Biochemist: The target is a transposase putative helix-turn-helix domain-containing protein.

Its sequence is: MKSGCIMHKSYKYRLYPNKEQRVALEATLDTCRHLYNNALASRKLQAELYQLPIEKQWITVKKQSKALPVQKKTNEYLPLVHSQVLQDVLRRVNKSFDNFFRHLKSHEKPGFPRFKSYNRYNSFTYLQTGFKIVGKKLELSKIGKVNIKLHRSLKGKIKTCTIKRDIDA

The starting minibinder is: MSKEERYKKLIKELEELVEELFREGEKVKTPEGIKNLLIRYQKRFQELFDKYGFYLTVEDFEKAYDALMEVLREFKKRMAAQ

The two are predicted to dock like this:
């Protein structure tokens, strides 16, 4: 598995994880994908109920974010992922629905947001915390210190870190 | 529990909830009552997807979801007719 990290200010570096880190990275992607699909399903169910003028019950990103701590208590995989990574998943779901409803109000025929298969969910993001560059390593919460190749010095404050899986097939 | 066992359990429990929904819907005489019923059952349907769907293949997840949507559309038609 090839993995990369995108830092804001367009810094892009290749990661060189060991075997255990590759397993953790894949597990993180898998957990994020399943959370995305589950959160999307929740939104789709409420959208169906909206056709029965139950619009006051629409699930929002705030409501789904507030539910995360409770979900972590009953799901053995969610606690293994940094909380801001999980928050970003919910933000991605919300963005998909904001786009869908914006198009719906303009009487366009938008495609309803689709569930993500393995090959359609290839990144996760540390929003503010959970990552740090120390020497030639990128330290990722819940993953470990992953070797990277720094071809240039980083300048300024790094605000976010996105890890991407490179799919060649 | 295997993905196949999870799918079968999800389908079985969804069917049980659907039967319950239709029975409860027959008891409700007002549009507001139907709305409250649907809100309550939406939560219960989502809890089943949280329990079993998190670990399914996307194909099985979609199959279960689509089946539920067809049933909910049928429920809405029946409630509109009463």
């Amino acid at each position: 598995m090839k993995s990369g990290c995108i830092m804001h200010k367009s810094y892009k570096y290749r990661l060189y994880p060991n075997k255990e880190q590759r397993v953790a990275l894949e597990a993180t992607l898998d957990t994020c994908r399943h959370l995305y699909n589950n959160a999307l399903a929740s939104r789709k169910l409420q959208a169906e109920l909206y056709q029965l003028p139950i619009e006051k019950q629409w699930i929002t990103v705030k409501k789904q974010s507030k539910a995360l701590p409770v979900q972590k208590k009953t799901n053995e995989y969610l606690p293994l992922v940094h909380s801001q990574v999980l928050q970003d998943v919910l933000r991605r779901v919300n963005k998909s629905f904001d786009n869908f409803f914006r198009h719906l109000k303009s009487h366009e025929k938008p495609g309803f947001p689709r569930f993500k298969s393995y090959n359609r969910y290839n990144s996760f993001t540390y929003l503010q915390t959970g990552f740090k560059i120390v020497g030639k390593k990128l330290e990722l919460s819940k993953i470990g210190k992953v070797n990277i190749k720094l071809h240039r010095s980083l300048k300024g404050k790094i605000k976010t870190c996105t890890i991407k899986r490179d799919i060649d097939a | 529990m295997s993905k196949e066992e999870r799918y079968k359990k999800l389908i079985k429990e969804l069917e049980e909830l659907v039967e319950e929904l239709f029975r409860e819907g027959e008891k409700v005489k007002t549009p507001e009552g139907i709305k409250n019923l649907l809100i309550r059952y939406q939560k219960r349907f989502q809890e089943l997807f949280d329990k079993y769907g998190f670990y399914l293949t996307v194909e099985d997840f979609e199959k279960a979801y689509d089946a539920l949507m067809e049933v909910l559309r049928e429920f809405k038609k029946r409630m509109a007719a009463q």

Structural biologist: All the structures and binding effects we discuss are computed predictions, not measurements.

Biochemist: The first round is Tyr55Met, at a binder loop residue that rests against target Tyr77. True or false: the variant is predicted to bind less tightly than the starting design.

Structural biologist: False; it is predicted to bind more tightly, so Met55 is kept. It still touches Tyr77, and binder Asp50 gains a hydrogen bond to target Gln71. A flexible, nonpolar chain may fit here more easily than a ring.

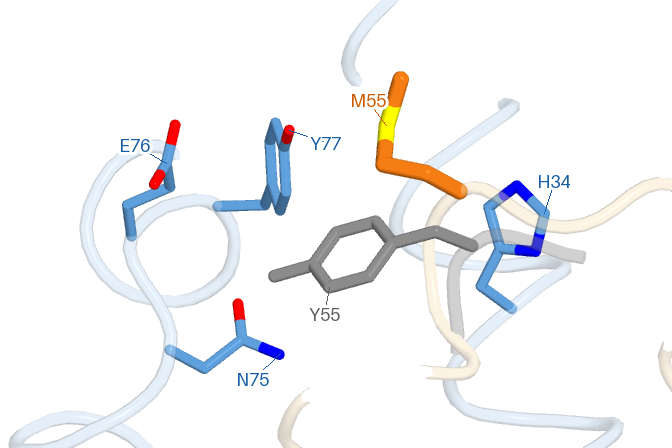
Tyr55Met near target His34 and Tyr77, with the old side chain gray, the new one orange and target residues blue. Throughout, dashed lines are the polar contacts of just the one model drawn; some don't hold up in repeat predictions, and the text doesn't count them.

Biochemist: Next come Arg6Asp, Gln42Ser, Phe49Ile and Met55Tyr together. Arg6, in helix 1, grazes target Tyr77, which Met55 also contacts. In helix 2, Gln42 touches target Leu45 and Phe49 brushes target Asn38. Does predicted affinity rise or fall?

Structural biologist: It falls sharply. Asp6 has no lasting contact, Ser42 keeps Leu45, Ile49's backbone bonds to Asn38, and Tyr55 meets target His34 and Tyr77. Undoing Met55 probably contributes, but the blame can't be apportioned.

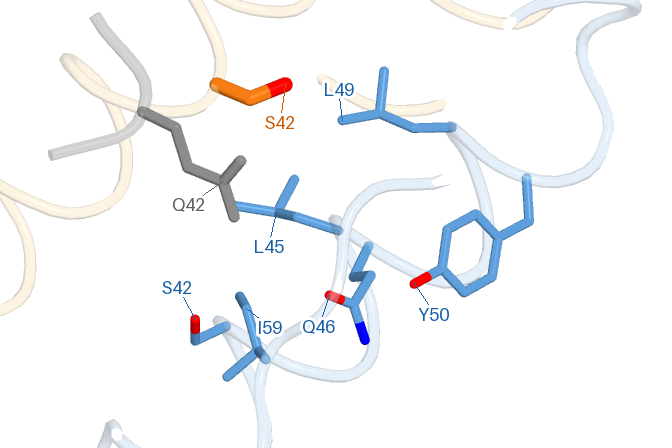
Gln42Ser near target Ser42, Leu45 and Leu49.

Biochemist: Binder Phe61, in helix 3, lies against target Asn37, Asn38, Ala41 and Phe115. Is modelled binding impaired by Phe61Asn?

Structural biologist: Yes, impaired. Asn61 makes no stable contact with the target, probably because it is too short and polar to cover the ring's patch.

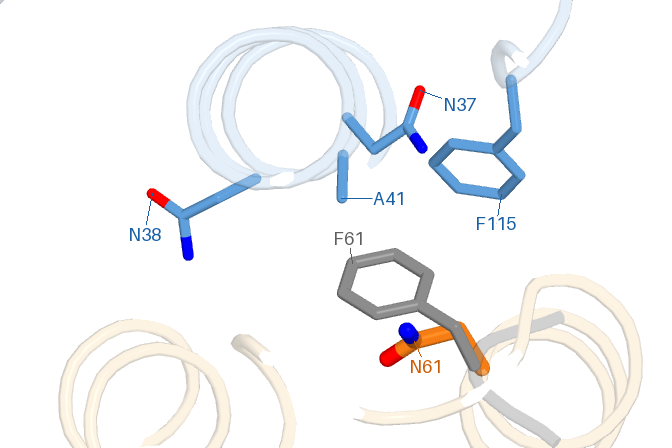
Phe61Asn with target Asn37, Asn38, Ala41 and Phe115.

Biochemist: Phe54, in the binder's loop, nestles among target His34, Leu35, Asn38, Asn75, Tyr77 and Leu78. True or false: Phe54Pro loosens predicted binding.

Structural biologist: True, by a lot. Proline retains only His34 and Tyr77. It likely leaves the space by the two leucines empty, and may also constrain the loop.

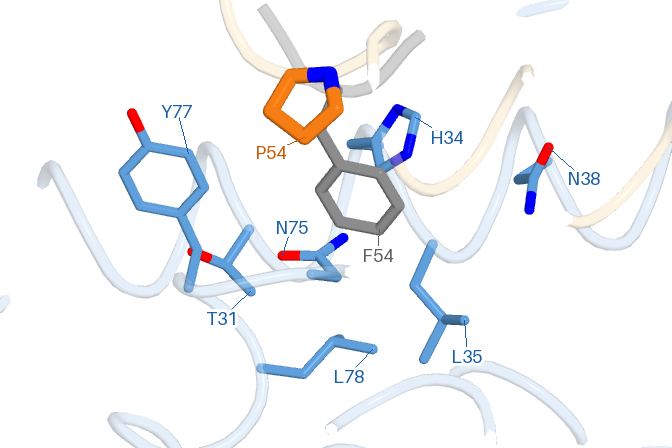
Phe54Pro with target His34, Leu35, Tyr77 and Leu78.

Biochemist: Phe54Gln replaces the same ring. Does it lose or gain predicted affinity against the best design so far?

Structural biologist: It loses. Gln54 hydrogen-bonds to target Thr31 and, through its backbone, His34, and still touches Tyr77. Those bonds apparently can't repay the lost packing against the leucines.

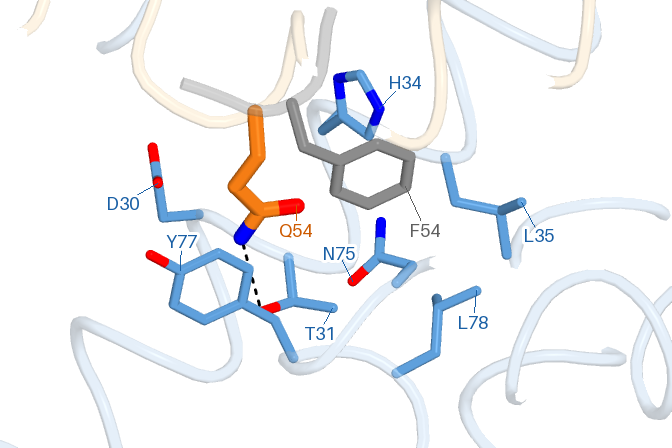
Phe54Gln near target Thr31, His34 and Tyr77.

Biochemist: Now Phe54Gln comes with Asp50Ile, Phe61Ala and Leu72Met. Besides both rings, this replaces helix 2's Asp50, bonded to target Asn38 and Gln71, and helix 3's Leu72, which touches target Leu49. Is computed binding impaired?

Structural biologist: Yes. Ile50 lies against target Asn38, Gln71 and Asn75, Gln54 repeats its polar contacts, Ala61 hardly reaches target Phe115, and Met72 meets target Leu45. Losing both rings is a plausible cause, though no replacement is isolated here.

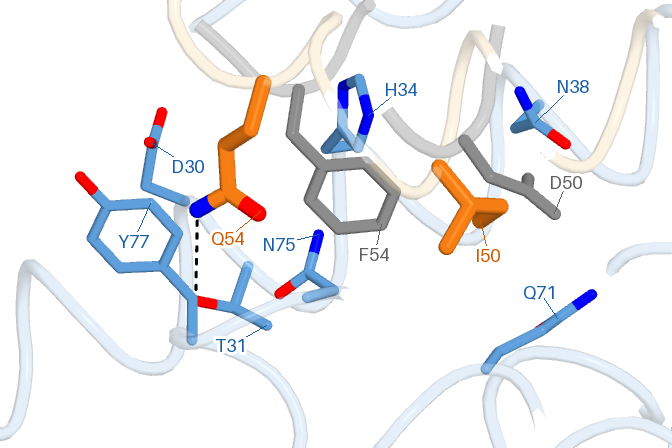
Phe54Gln and Asp50Ile with target Thr31, His34, Asn38, Gln71 and Asn75.

Biochemist: Binder Ile39, in helix 2, makes a backbone hydrogen bond to target Tyr50. True or false: Ile39Gln is expected to bind less tightly.

Structural biologist: False; predicted binding is roughly equal, and Ile39 stays. Gln39 leans on target Trp58 instead, perhaps an even trade.

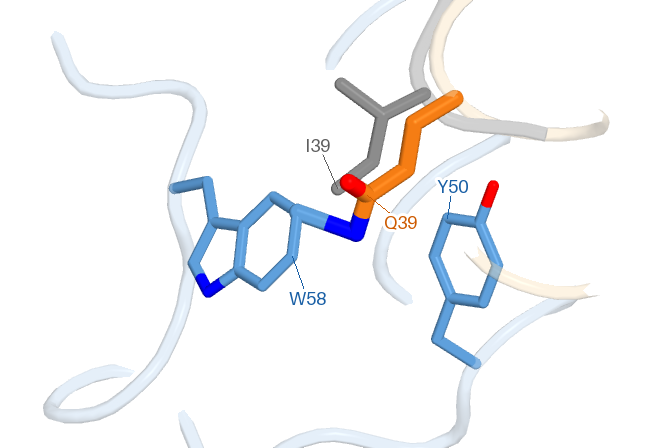
Ile39Gln beside target Tyr50 and Trp58.

Biochemist: Phe54Leu returns to the ring that reaches target Leu35 and Leu78. Is affinity predicted to be lost or gained?

Structural biologist: Lost, heavily. The binder can't be placed reliably on the target, so there are no contacts to explain it. Hydrophobicity alone seems insufficient at this position.

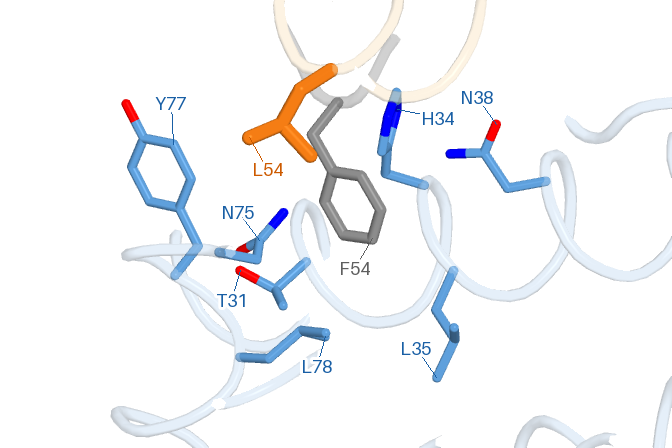
Phe54Leu with target His34, Leu35, Tyr77 and Leu78.

Biochemist: Met55Glu changes the loop residue resting on target Tyr77. Does it impair modelled binding?

Structural biologist: It does. Glu55 hydrogen-bonds to Tyr77 and, by its backbone, to target His34, but sits close to target Glu76. Repulsion between the negative charges may outweigh the new bonds.

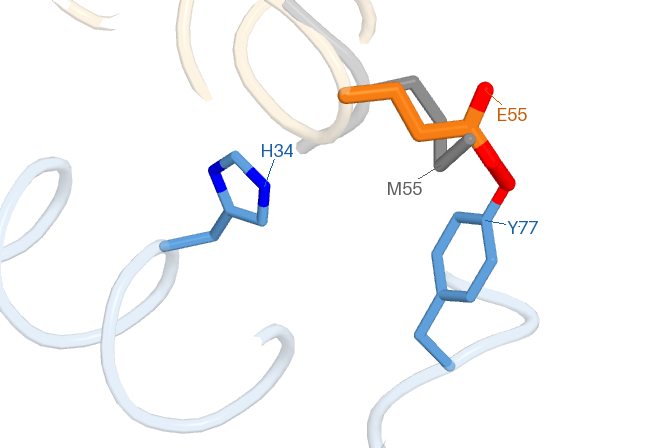
Met55Glu beside target His34 and Tyr77.

Biochemist: Phe61Ile replaces the ring spanning target Asn37, Asn38, Ala41 and Phe115. True or false: predicted binding weakens.

Structural biologist: True. Ile61 holds on to Phe115 alone. It is nonpolar, but presumably lacks the ring's reach toward the target helix.

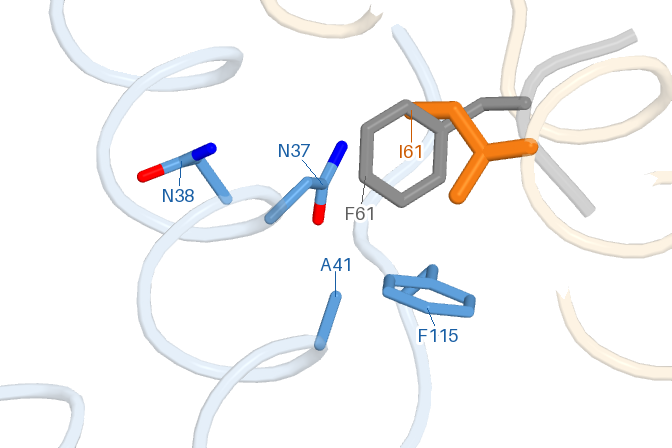
Phe61Ile with target Asn37, Asn38, Ala41 and Phe115.

Biochemist: Phe54Arg puts a charge where the ring meets target His34, Tyr77 and the leucines. Does computed affinity go up or down?

Structural biologist: Down. Arg54 keeps His34 and Tyr77, touches target Asp30 and bonds to target Thr31, but leaves the leucines. Its charged tip probably prefers polar surroundings.

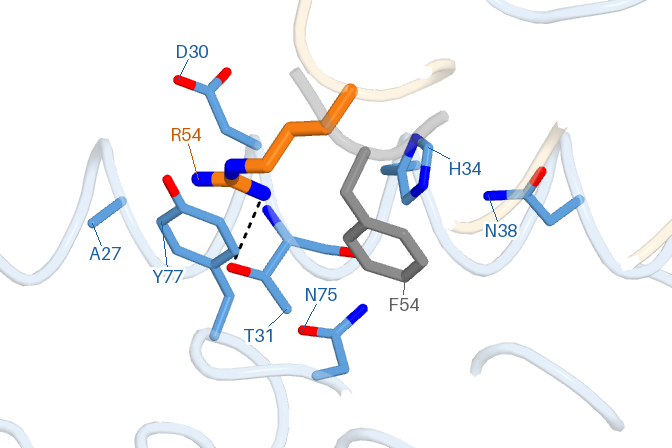
Phe54Arg near target Asp30, Thr31, His34 and Tyr77.

Biochemist: This round combines Asp50Glu, Leu56Ala, Leu72Ile and Lys76Leu. Asp50 bonds to target Asn38 and Gln71, and the loop's Leu56 skims target His34. In helix 3, Leu72 and Lys76 touch target Leu49, the lysine bonding to its backbone. Is predicted binding impaired?

Structural biologist: Yes, severely. Glu50 keeps Gln71 but loses Asn38, and Leu76 has no persistent contact, while Ala56 and Ile72 keep the old partners. The lost hydrogen bonds may matter, but no single replacement can be blamed.

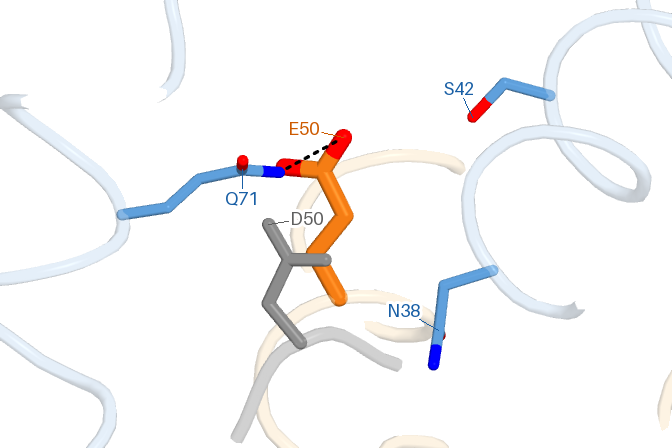
Asp50Glu with target Asn38, Ser42 and Gln71.

Biochemist: Leu56Ser alone alters the residue that skims target His34. True or false: the variant is modelled to bind less tightly.

Structural biologist: True. Ser56 only brushes target Arg33 and His34, and the binder shifts, taking its Met55 off target Tyr77 and its Gln42 off target Leu45. Leu56 may support the loop's shape despite making little contact itself.

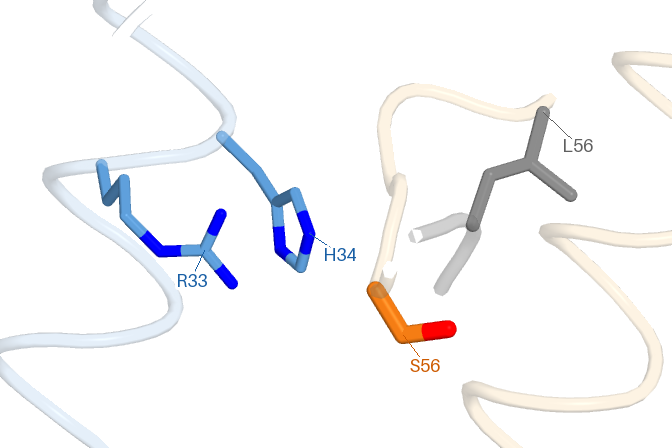
Leu56Ser near target Arg33 and His34.

Biochemist: Asp50Asn removes the charge from the side chain bonded to target Asn38 and Gln71. Does it lose or gain predicted affinity?

Structural biologist: It gains greatly, and Asn50 joins Met55 in the best design so far. Asn50 gives up Asn38 but hydrogen-bonds to target Thr74 and to Gln71's side chain and backbone, while its own backbone bonds to target Asn75. An amide can donate hydrogen bonds as well as accept them, which likely suits this site better than a carboxylate.

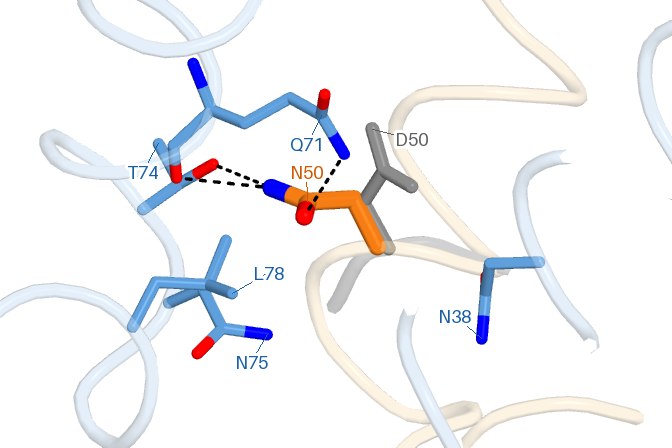
Asp50Asn with target Asn38, Gln71, Thr74 and Asn75.

Biochemist: Next are Phe54Ser, Val58Asn, Tyr65Val and Leu72Val. Phe54 occupies its usual pocket. Along helix 3, Val58 touches target Phe115 and Ser117; Tyr65 touches target Ala41, Lys44 and Phe115 and bonds to Leu45's backbone; and Leu72 now grazes that leucine. Does predicted binding suffer?

Structural biologist: It does. Ser54 bonds to target Asn75 but loses both pocket leucines, and Val65 keeps only Phe115. Asn58 bonds to target Arg33 and Lys116, and Val72 meets target Glu48 and Leu49. Lost aromatic packing may outweigh these additions, though the effects can't be separated.

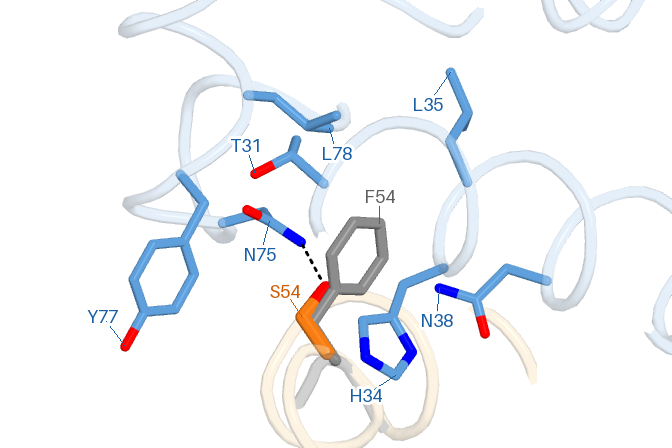
Phe54Ser with target Leu35, Asn75, Tyr77 and Leu78.

Biochemist: Phe54His puts a different ring at the position touching target Leu35 and Leu78. True or false: computed binding is weaker than in the best design so far.

Structural biologist: True. His54 contacts target Thr31, His34 and Tyr77 but neither leucine, and binder Met55 loses its packing on His34 and Tyr77. A smaller, more polar ring seems a poor substitute.

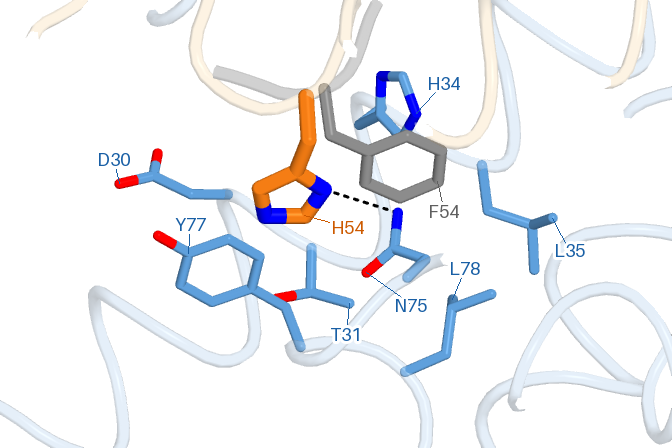
Phe54His near target Thr31, His34, Leu35 and Tyr77.

Biochemist: Now Gln46Asn, Val58Leu, Phe61Asn and Tyr65Trp arrive together. Gln46, in helix 2, rests on target Ser42, and Val58 on target Phe115 and Ser117. The rings of Phe61 and Tyr65 share target Ala41 and Phe115. Is predicted affinity lost or gained?

Structural biologist: Gained, and all four are carried forward. Asn46 hydrogen-bonds to Ser42, Leu58 keeps valine's partners, and Asn61 touches only Phe115. Trp65 bonds to target Asn38 and spreads over it, Ala41, Ser42 and Phe115. Since Phe61Asn was unfavorable alone, tryptophan may be covering part of the vacated patch, but the credit belongs to the group.

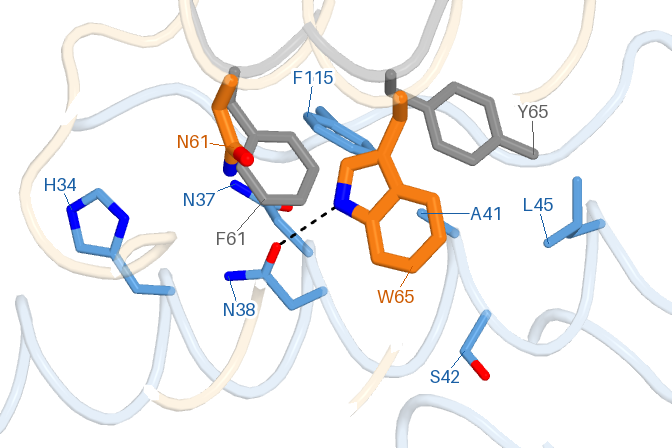
Tyr65Trp and Phe61Asn with target Asn38, Ala41, Ser42 and Phe115.

Biochemist: Binder Arg73, in helix 3, forms a salt bridge with target Glu48. Is modelled binding impaired by Arg73Lys?

Structural biologist: No, it's about the same, and Arg73 stays. Lysine forms the same bridge, suggesting that either positive side chain serves.

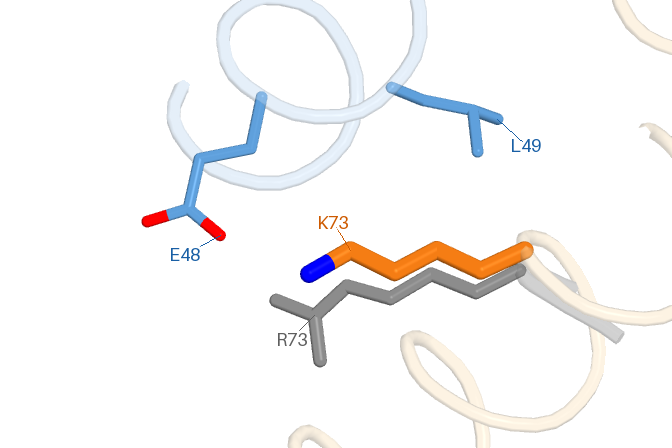
Arg73Lys beside target Glu48 and Leu49.

Biochemist: Which design is best overall?

Structural biologist: The one carrying Gln46Asn, Asp50Asn, Tyr55Met, Val58Leu, Phe61Asn and Tyr65Trp. It is predicted to bind far better than the start, with a confidently modelled interface.

Its sequence is: MSKEERYKKLIKELEELVEELFREGEKVKTPEGIKNLLIRYQKRFNELFNKYGFMLTLEDNEKAWDALMEVLREFKKRMAAQ

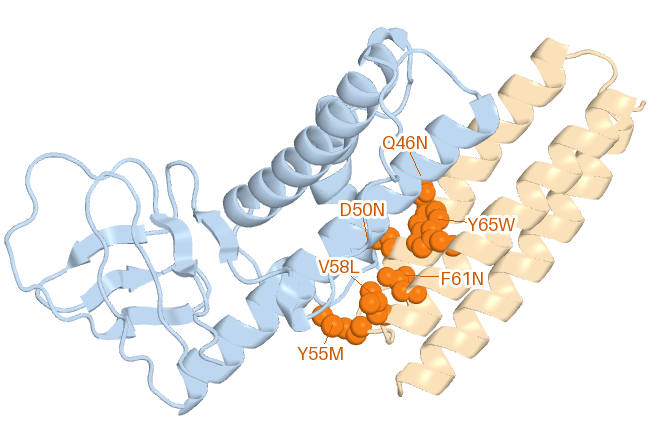
The whole final complex, with the target pale blue, the binder pale orange and side chains that differ from the start as orange spheres.

Biochemist: What does this target want from a binder?

Structural biologist: The predictions favor phenylalanine at binder position 54, reaching target Leu35 and Leu78; every alternative tried fares worse. Around it, they favor methionine at 55 against target Tyr77, leucine at 56, and asparagine's neutral amide at 50, bonding to target Gln71 and Thr74.

They also favor a large aromatic side chain over target Asn38, Ala41 and Phe115, supplied by binder Phe61 or by Trp65 in company with Asn46, Leu58 and Asn61. Arginine or lysine at 73 can pair with target Glu48.

They disfavor a negative charge at 55 near target Glu76, shrinking Phe61 on its own, and trading Phe54's nonpolar packing for extra hydrogen bonds.